# Design review: a nanobody against an ErfK/YbiS/YcfS/YnhG family protein

The site on this bacterial ErfK/YbiS/YcfS/YnhG family protein mixes nonpolar and charged side chains across a set of strands and loops. A binder has to cover the greasy parts without burying a charge that lacks a partner. Here the binder was a 119-residue nanobody, and each mutant was compared with the reference, meaning the best design up to that point. All structures and binding outcomes were computed, not measured.

Target sequence: MQINISFKKQQLDVLGDDGALLASYAVSTALNGPGEQKDSGCTPRGAHIVRAKIGAGAAPYTVFRGRRPTGEIWTPELAAHYPGRDWILTRILWLSGCEPGFNRLGQVDSMQRYIYIHGTPDTELMGVAASHGCVRMRNTDVIALFDLVPVGTPVWLEDDTARD

Starting nanobody: EVQLVESGGGLVQPGGSLTLSCAASGFTFSLYYMAWYRQAPGKKRELVAGIAITGGSRYMDSVKGRFTISRDNAKNSVYLQMNSLRAEDTAVYYCATALVYGGNFDFVWGQGTLVTVSS

Predicted structure:
């Protein structure tokens, strides 16, 4: 089982070991596009794994901060009190890069940049690049993904933005 | 036992071509990302090219358009076609993968094959 994320399509595909498409979800990657550098606000490219999964059994819209539930449940009313807050909701799949010198170690380490696949408010658009580095998903989709893929699942972030 | 065995290195003139091969064993090859790295004398190893399990590939900027990575899952092999070779391509070339277990990985190298580009 493997995950393939297309920057061009803003789409996450789950593939079986034989390459069969098991599931497909809309995502939102970084507004700043692909990139590996610390503090760039870019979504890193290349080979990764699901390093850890956080939020098993949590209610949909559970708010996370520092990889821990805050006790808050996201609502439009809560969001109105905190304009500009970056919301990490529902589930977290924490990524680790597998390519030393490119997306692992030093100033290009996806895990140390806290690059996640996570849920986001229902008001956010999927299918367009709008995040600050993480891979955003609809809350129902991230629950389905979380339940489908184990820790250690390969994740390929495909830089296909230069292709037609 | 996991093994990556590179071959196809040698001496070549500038502008020439070589094909590097890597035979993999001891793991389910088709389930893993594969890469070529290189190390010139006195320099750090650097990623040259990588190929996803789905066949998507990428290259360092200095080799784009000159090098092509490919894989043959039936032969448990990954290849690097190197064209238009330059003196700065002189290095030991390593086949590599990241073997995944739980939420971690082991990065695995072959022994390397020397490519020398000299007139």
């Amino acid at each position: 089982m493997q995950i393939n994320i297309s920057f061009k399509k803003q789409q996450l595909d789950v593939l079986g070991d034989d390459g069969a498409l098991l599931a497909s979800y809309a995502v939102s990657t970084a507004l700043n596009g692909p990139g590996e550098q610390k503090d760039s606000g870019c979504t890193p490219r290349g080979a990764h794994i699901v390093r850890a999964k956080i939020g098993a059994g949590a209610a949909p819209y559970t708010v996370f901060r520092g990889r821990r539930p805050t006790g808050e449940i996201w609502t439009p009313e809560l969001a109105a009190h905190y304009p500009g807050r970056d919301w990490i909701l529902t589930r977290i799949l924490w990524l680790s890069g597998c390519e030393p010198g490119f997306n692992r170690l030093g100033q290009v380490d996806s895990m140390q940049r806290y690059i996640y696949i996570h849920g986001t408010p229902d008001t956010e658009l999927m299918g367009v690049a709008a995040s600050h580095g993480c891979v955003r998903m609809r809350n129902t989709d991230v629950i389905a993904l979380f339940d489908l893929v184990p820790v250690g699942t390969p994740v390929w972030l495909e830089d296909d933005t230069a292709r037609d | 036992e996991v093994q990556l065995v590179e071959s196809g290195g040698g001496l070549v003139q500038p502008g020439g071509s070589l094909t590097l091969s890597c035979a993999a064993s001891g793991f389910t090859f088709s389930l893993y990302y594969m890469a070529w790295y290189r190390q010139a004398p006195g320099k750090k190893r650097e990623l040259v090219a990588g190929i996803a399990i789905t066949g998507g590939s990428r290259y360092m900027d200095s080799v784009k358009g000159r090098f092509t990575i490919s894989r043959d899952n039936a032969k448990n092999s990954v290849y690097l076609q190197m064209n238009s070779l330059r003196a700065e391509d002189t290095a030991v070339y390593y086949c590599a993968t990241a073997l995944v277990y739980g939420g971690n990985f082991d990065f695995v190298w072959g022994q390397g094959t020397l490519v020398t580009v000299s007139s």

Residues are numbered sequentially along each chain, not by an antibody scheme. The starting nanobody, which served as the first reference, could not be placed reliably on the target.

## The binding loops

Following A52W+R58I in CDR2, the complex showed impaired predicted binding. The changes put a large indole in place of a methyl group and removed a positive charge. Neither the start nor the mutant had a trustworthy pose, so contacts could not explain the result, and the start remained the reference.

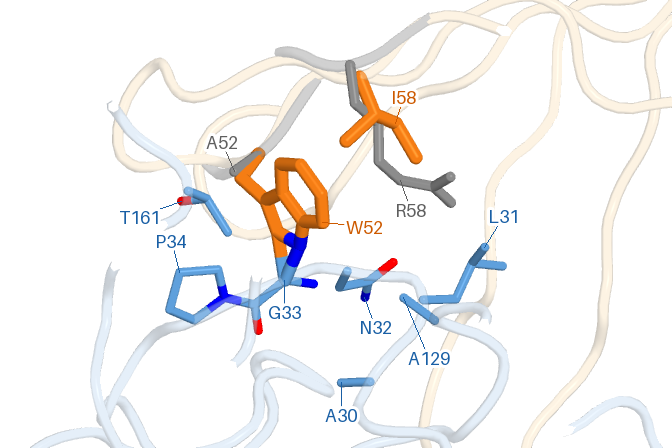
A52W+R58I near target L31, N32 and P34, with the old binder laid onto the new pose, old side chains in gray, new ones in orange and target residues in blue. Only one of the repeated predictions is pictured each time, with dashes for its possible hydrogen bonds; the text goes by what most predictions agree on, which may be fewer bonds.

Once G56W+R58Y was introduced into CDR2, the binder was predicted to hold the target more loosely. Aromatic rings replaced a flexible glycine and a charged arginine, and the placement stayed uncertain. Added bulk or lost charge could have been responsible, and both changes were dropped.

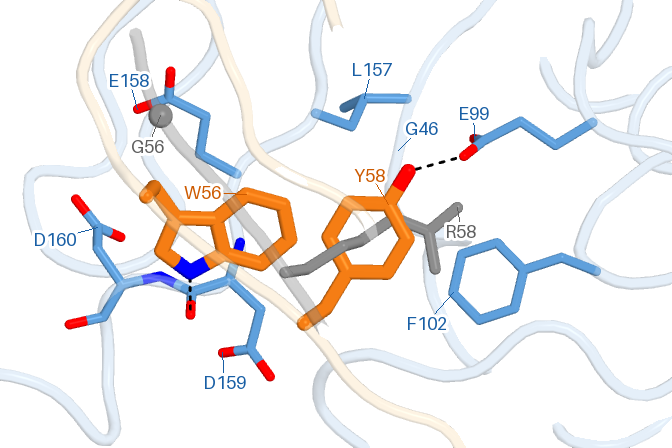
G56W+R58Y, shown with target residues including E99, F102 and E158.

Y33W+G56I, in CDR1 and CDR2 respectively, disfavored modelled binding. The binder's position 33 gained a larger ring and lost its hydroxyl, while position 56 took a branched side chain that restricts the backbone. No dependable pose emerged to separate these effects, and the pair was set aside.

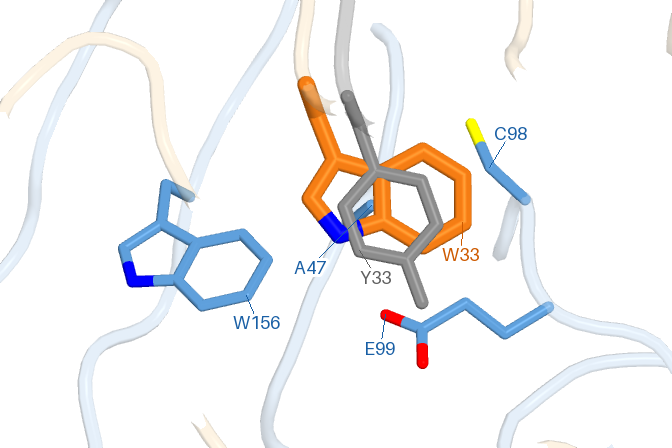
Y33W, shown with target A47, C98, E99 and W156.

Next came V100I+N104T in CDR3, which tended to worsen predicted binding. Both changes were modest, lengthening a nonpolar side chain and exchanging an amide for a hydroxyl. The geometry was again too uncertain to supply a reason, and the reference stood.

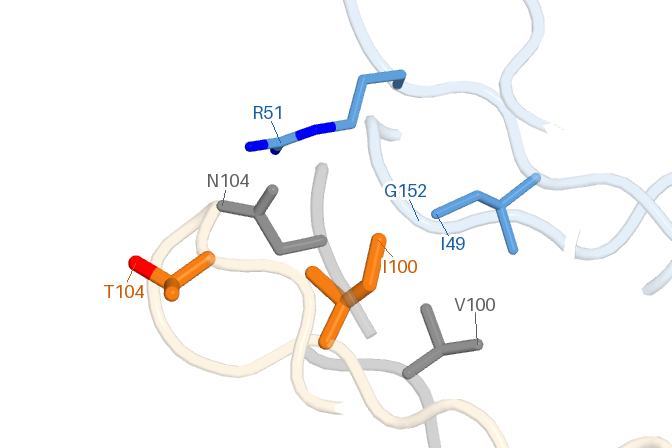
V100I+N104T, shown with target I49, R51 and G152.

## Positions 53 and 54 in CDR2

Following T54S, the complex showed improved predicted binding, and this mutant became the reference. The binder now took a well-defined pose, with a backbone hydrogen bond linking its S54 to Q2 on a target strand. Serine keeps threonine's hydroxyl but lacks its methyl branch, so the smaller residue may have let the loop settle against the strand.

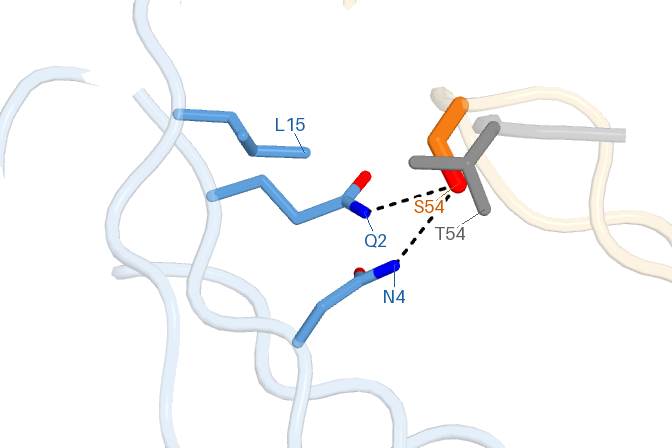
T54S, shown with target Q2, N4 and L15.

With S54N in place, the binder was expected to bind more loosely. The hydrogen bond to target Q2 could no longer be assigned, because the whole pose became uncertain. Asparagine and threonine are both larger than serine, which suggested that space here was limited. S54 was retained.

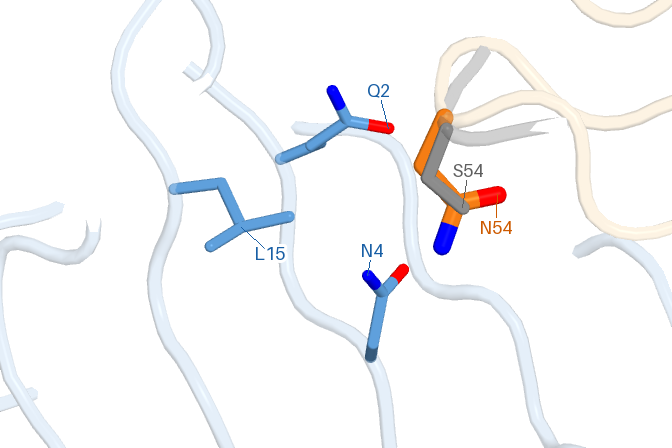
S54N, shown with target Q2, N4 and L15.

I53S, one position earlier in the loop, disfavored computed binding and was not kept. The binder's I53 had rested against target Q2 and P154, whereas the serine mutant had no reliable placement. A short polar side chain was probably a poor substitute for a hydrocarbon surface against the proline ring.

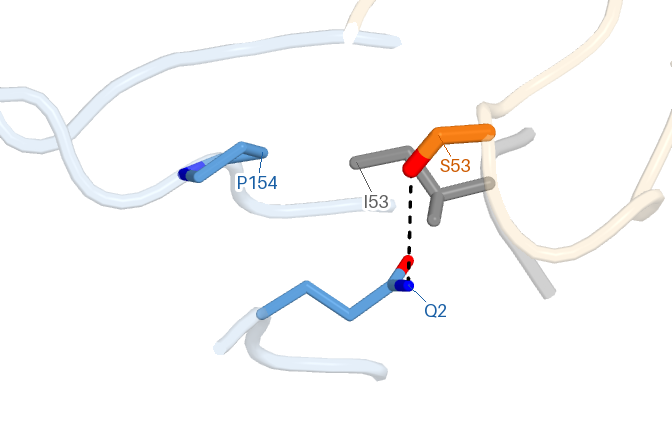
I53S, shown with target Q2 and P154.

## The face across target W156, E99 and R51

The next mutant was Y33W+G50E, in CDR1 and CDR2, which greatly worsened predicted binding. In the reference, binder Y33 lay against target A47, E99 and W156 and hydrogen-bonded to E99, while binder G50 only grazed W156. The mutant lost its defined pose and was rejected. Tryptophan cannot reproduce the position of tyrosine's hydroxyl, and glutamate may have crowded W156 or repelled E99, but the two effects were not separated.

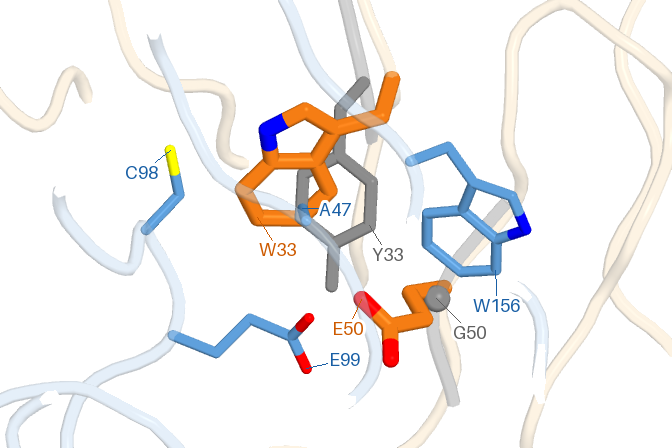
Y33W+G50E, shown with target A47, C98, E99 and W156.

Following Y33V+S54Q, the complex showed severely impaired binding in the prediction. Valine lacked the ring and hydroxyl with which Y33 had met target W156 and E99. Glutamine enlarged the CDR2 position beside target Q2, where serine had already outranked larger residues. Either change could have accounted for the uncertain pose that resulted, and neither was kept.

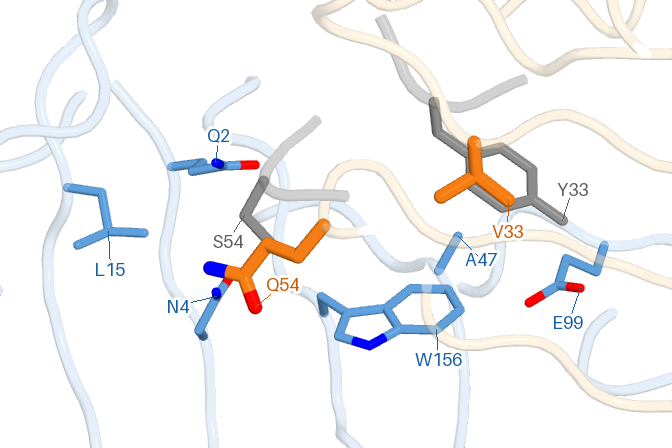
Y33V+S54Q, shown with target residues including Q2, A47, E99 and W156.

Once I53Y+F105E was made, in CDR2 and CDR3, the binder was modelled as binding more loosely. Binder I53 had contacted target Q2 and P154, and binder F105 had covered target I49, G97, C98 and R104. The mutant could not be placed with confidence and was discarded. Tyrosine may have been too bulky, or a carboxylate may have been costly beside the nonpolar I49.

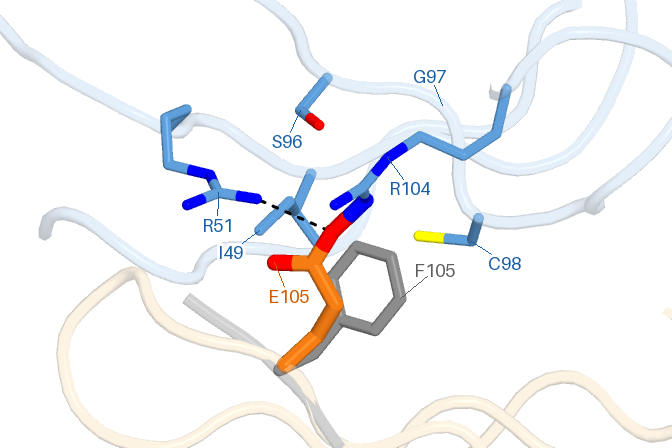
F105E, shown with target residues including I49, R51, C98 and R104.

A52G+R58S within CDR2 strongly disfavored predicted binding. Both original side chains had leaned on target W156, and R58 had also contacted target F102 and E99, forming a salt bridge with the latter. Arginine suits such mixed surroundings because its long stem can lie along aromatic rings while its tip pairs with an acid. Shortening both residues plausibly cost packing and charge pairing together. No clear pose remained, and the reference stood.

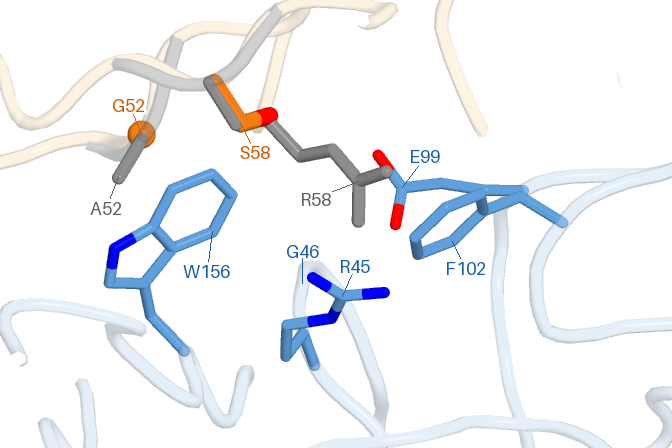
A52G+R58S near target E99, F102 and W156, with the mutant laid onto the earlier design's pose.

Then came N104M in CDR3, which tended to worsen computed binding. Binder N104 had hydrogen-bonded to target R51, and the methionine mutant had no dependable pose. A thioether is a much poorer partner for arginine than an amide oxygen, so the loss of that bond was a likely cause. N104 stayed.

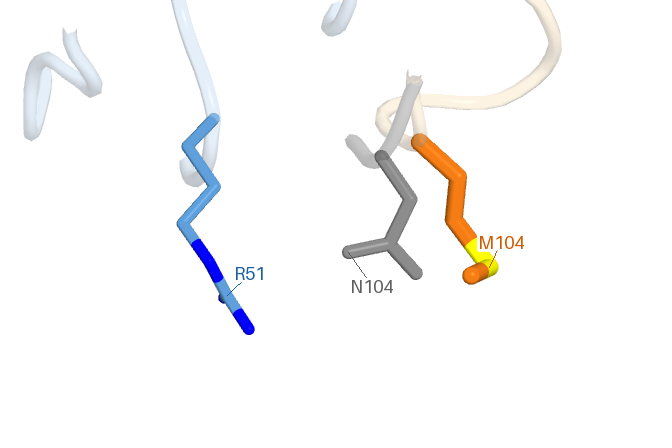
N104M, shown with target R51.

Following Y33R+I53S, in CDR1 and CDR2, predicted binding fell sharply. The pair removed the tyrosine facing target A47, E99 and W156 and the isoleucine facing target Q2 and P154, leaving the pose unresolved. I53S alone had done less harm against the same reference, which suggested that Y33R added to the cost despite offering E99 an opposite charge. Neither change was carried forward.

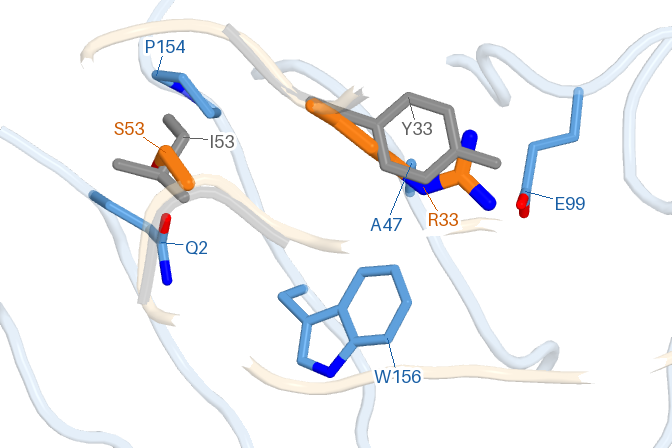
Y33R+I53S near target Q2, E99, P154 and W156, with the mutant laid onto the earlier design's pose.

## CDR3 and the rim of the interface

Once S57T+F105A was introduced, in CDR2 and CDR3, the binder was predicted to bind far more tightly, and it became the reference. Binder S57 had brushed target W156, and T57 lightly touched target E158 as well. Where binder F105 had pressed against target I49, G97, C98 and R104, alanine only skimmed I49 and C98. Binder R58 also stopped packing against target E99, although their salt bridge remained.

These contacts did not explain so large a gain. A small, uncharged residue at 105 may have let CDR3 sit more comfortably, or threonine may have steadied CDR2, but neither change was tested alone.

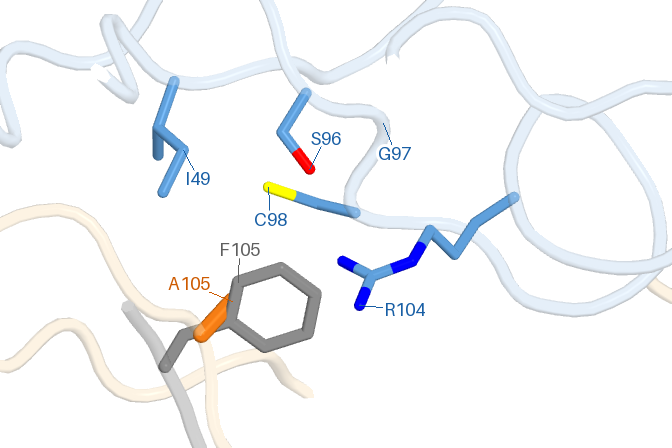
F105A, shown with target I49, S96, G97, C98 and R104.

F107D within CDR3 disfavored modelled binding. The binder's phenylalanine had lain against target C98, P100 and R104. Aspartate kept contact with P100 and formed a salt bridge with R104, but the C98 contact disappeared, as did the hydrogen bond from binder framework Y37 to the P100 backbone. The new ion pair apparently did not repay those losses, so F107 was retained.

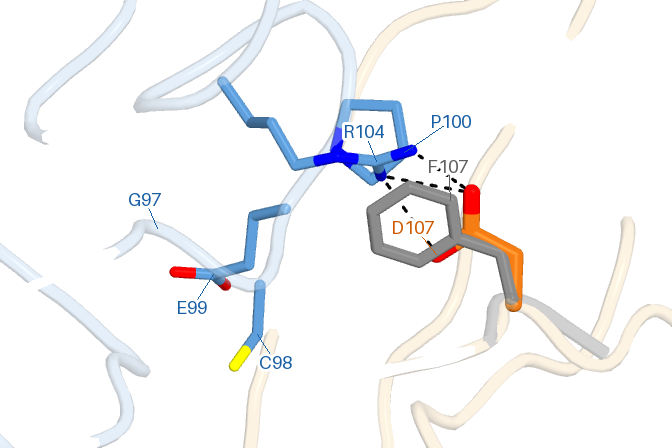
F107D, shown with target residues including C98, P100 and R104.

Next was Y32N+T57I, in CDR1 and CDR2, which tended to improve predicted binding and was carried forward. Neither tyrosine nor asparagine at binder position 32 made steady contact with the target, and I57 grazed target W156 and E158 much as threonine had.

The differences appeared elsewhere. Binder framework M60 gained contact with target F102, and binder A105 gained a backbone hydrogen bond to target R104. Packing was lost between binder L47 and target E99, and between binder F107 and target R104. This suggested a small resettling of the interface, which could not be assigned to either change.

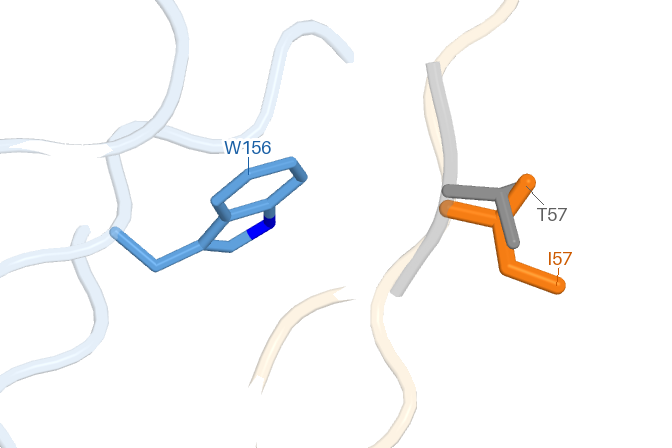
T57I, shown with target W156.

## The whole interface

The best design carried Y32N+T54S+S57I+F105A relative to the start. Its predicted binding was far better, and its interface was modelled with confidence.

Final nanobody: EVQLVESGGGLVQPGGSLTLSCAASGFTFSLNYMAWYRQAPGKKRELVAGIAISGGIRYMDSVKGRFTISRDNAKNSVYLQMNSLRAEDTAVYYCATALVYGGNADFVWGQGTLVTVSS

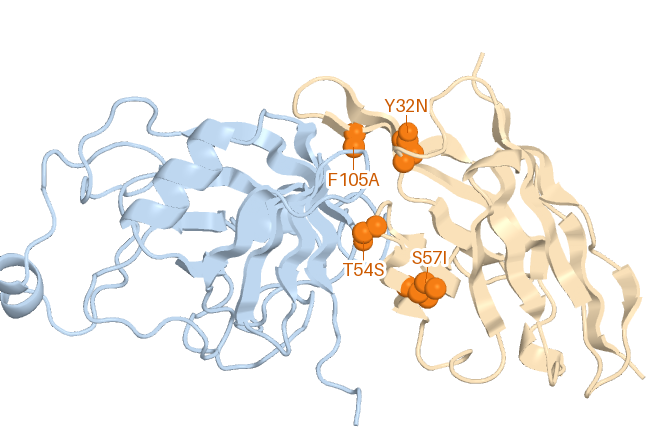
The whole final complex, with the target in pale blue, the binder in pale orange and side chains that differ from the start as orange spheres.

The predictions favored a binder that covered target W156 and F102 while giving target E99 polar partners. Binder Y33 supplied a ring and a hydrogen bond, A52 a compact nonpolar contact, and R58 both packing and a salt bridge. These positions were changed only in pairs, so their individual importance remained an inference.

Around that center, the predictions favored an aliphatic binder I53 against target P154 and an aromatic binder F107 against target P100. Serine was preferred at binder position 54 and asparagine at 104, although their earlier hydrogen bonds were not among the final design's main contacts. A small residue at 105 and a branched one at 57 were favored, each only in combination with another change.

Other binder positions completed the interface. L31 met target D17, A98 met target C98, and V100 covered target I49 and G152. From the framework, Y37 engaged target P100, while L47 and M60 rested on target F102.

The predictions argued against enlarging the binder's S54, making I53 small and polar, replacing N104 with a nonpolar side chain, or trading the F107 ring for an acid, even one that formed a salt bridge. Every mutant that replaced Y33, A52 or R58 also ranked below its reference.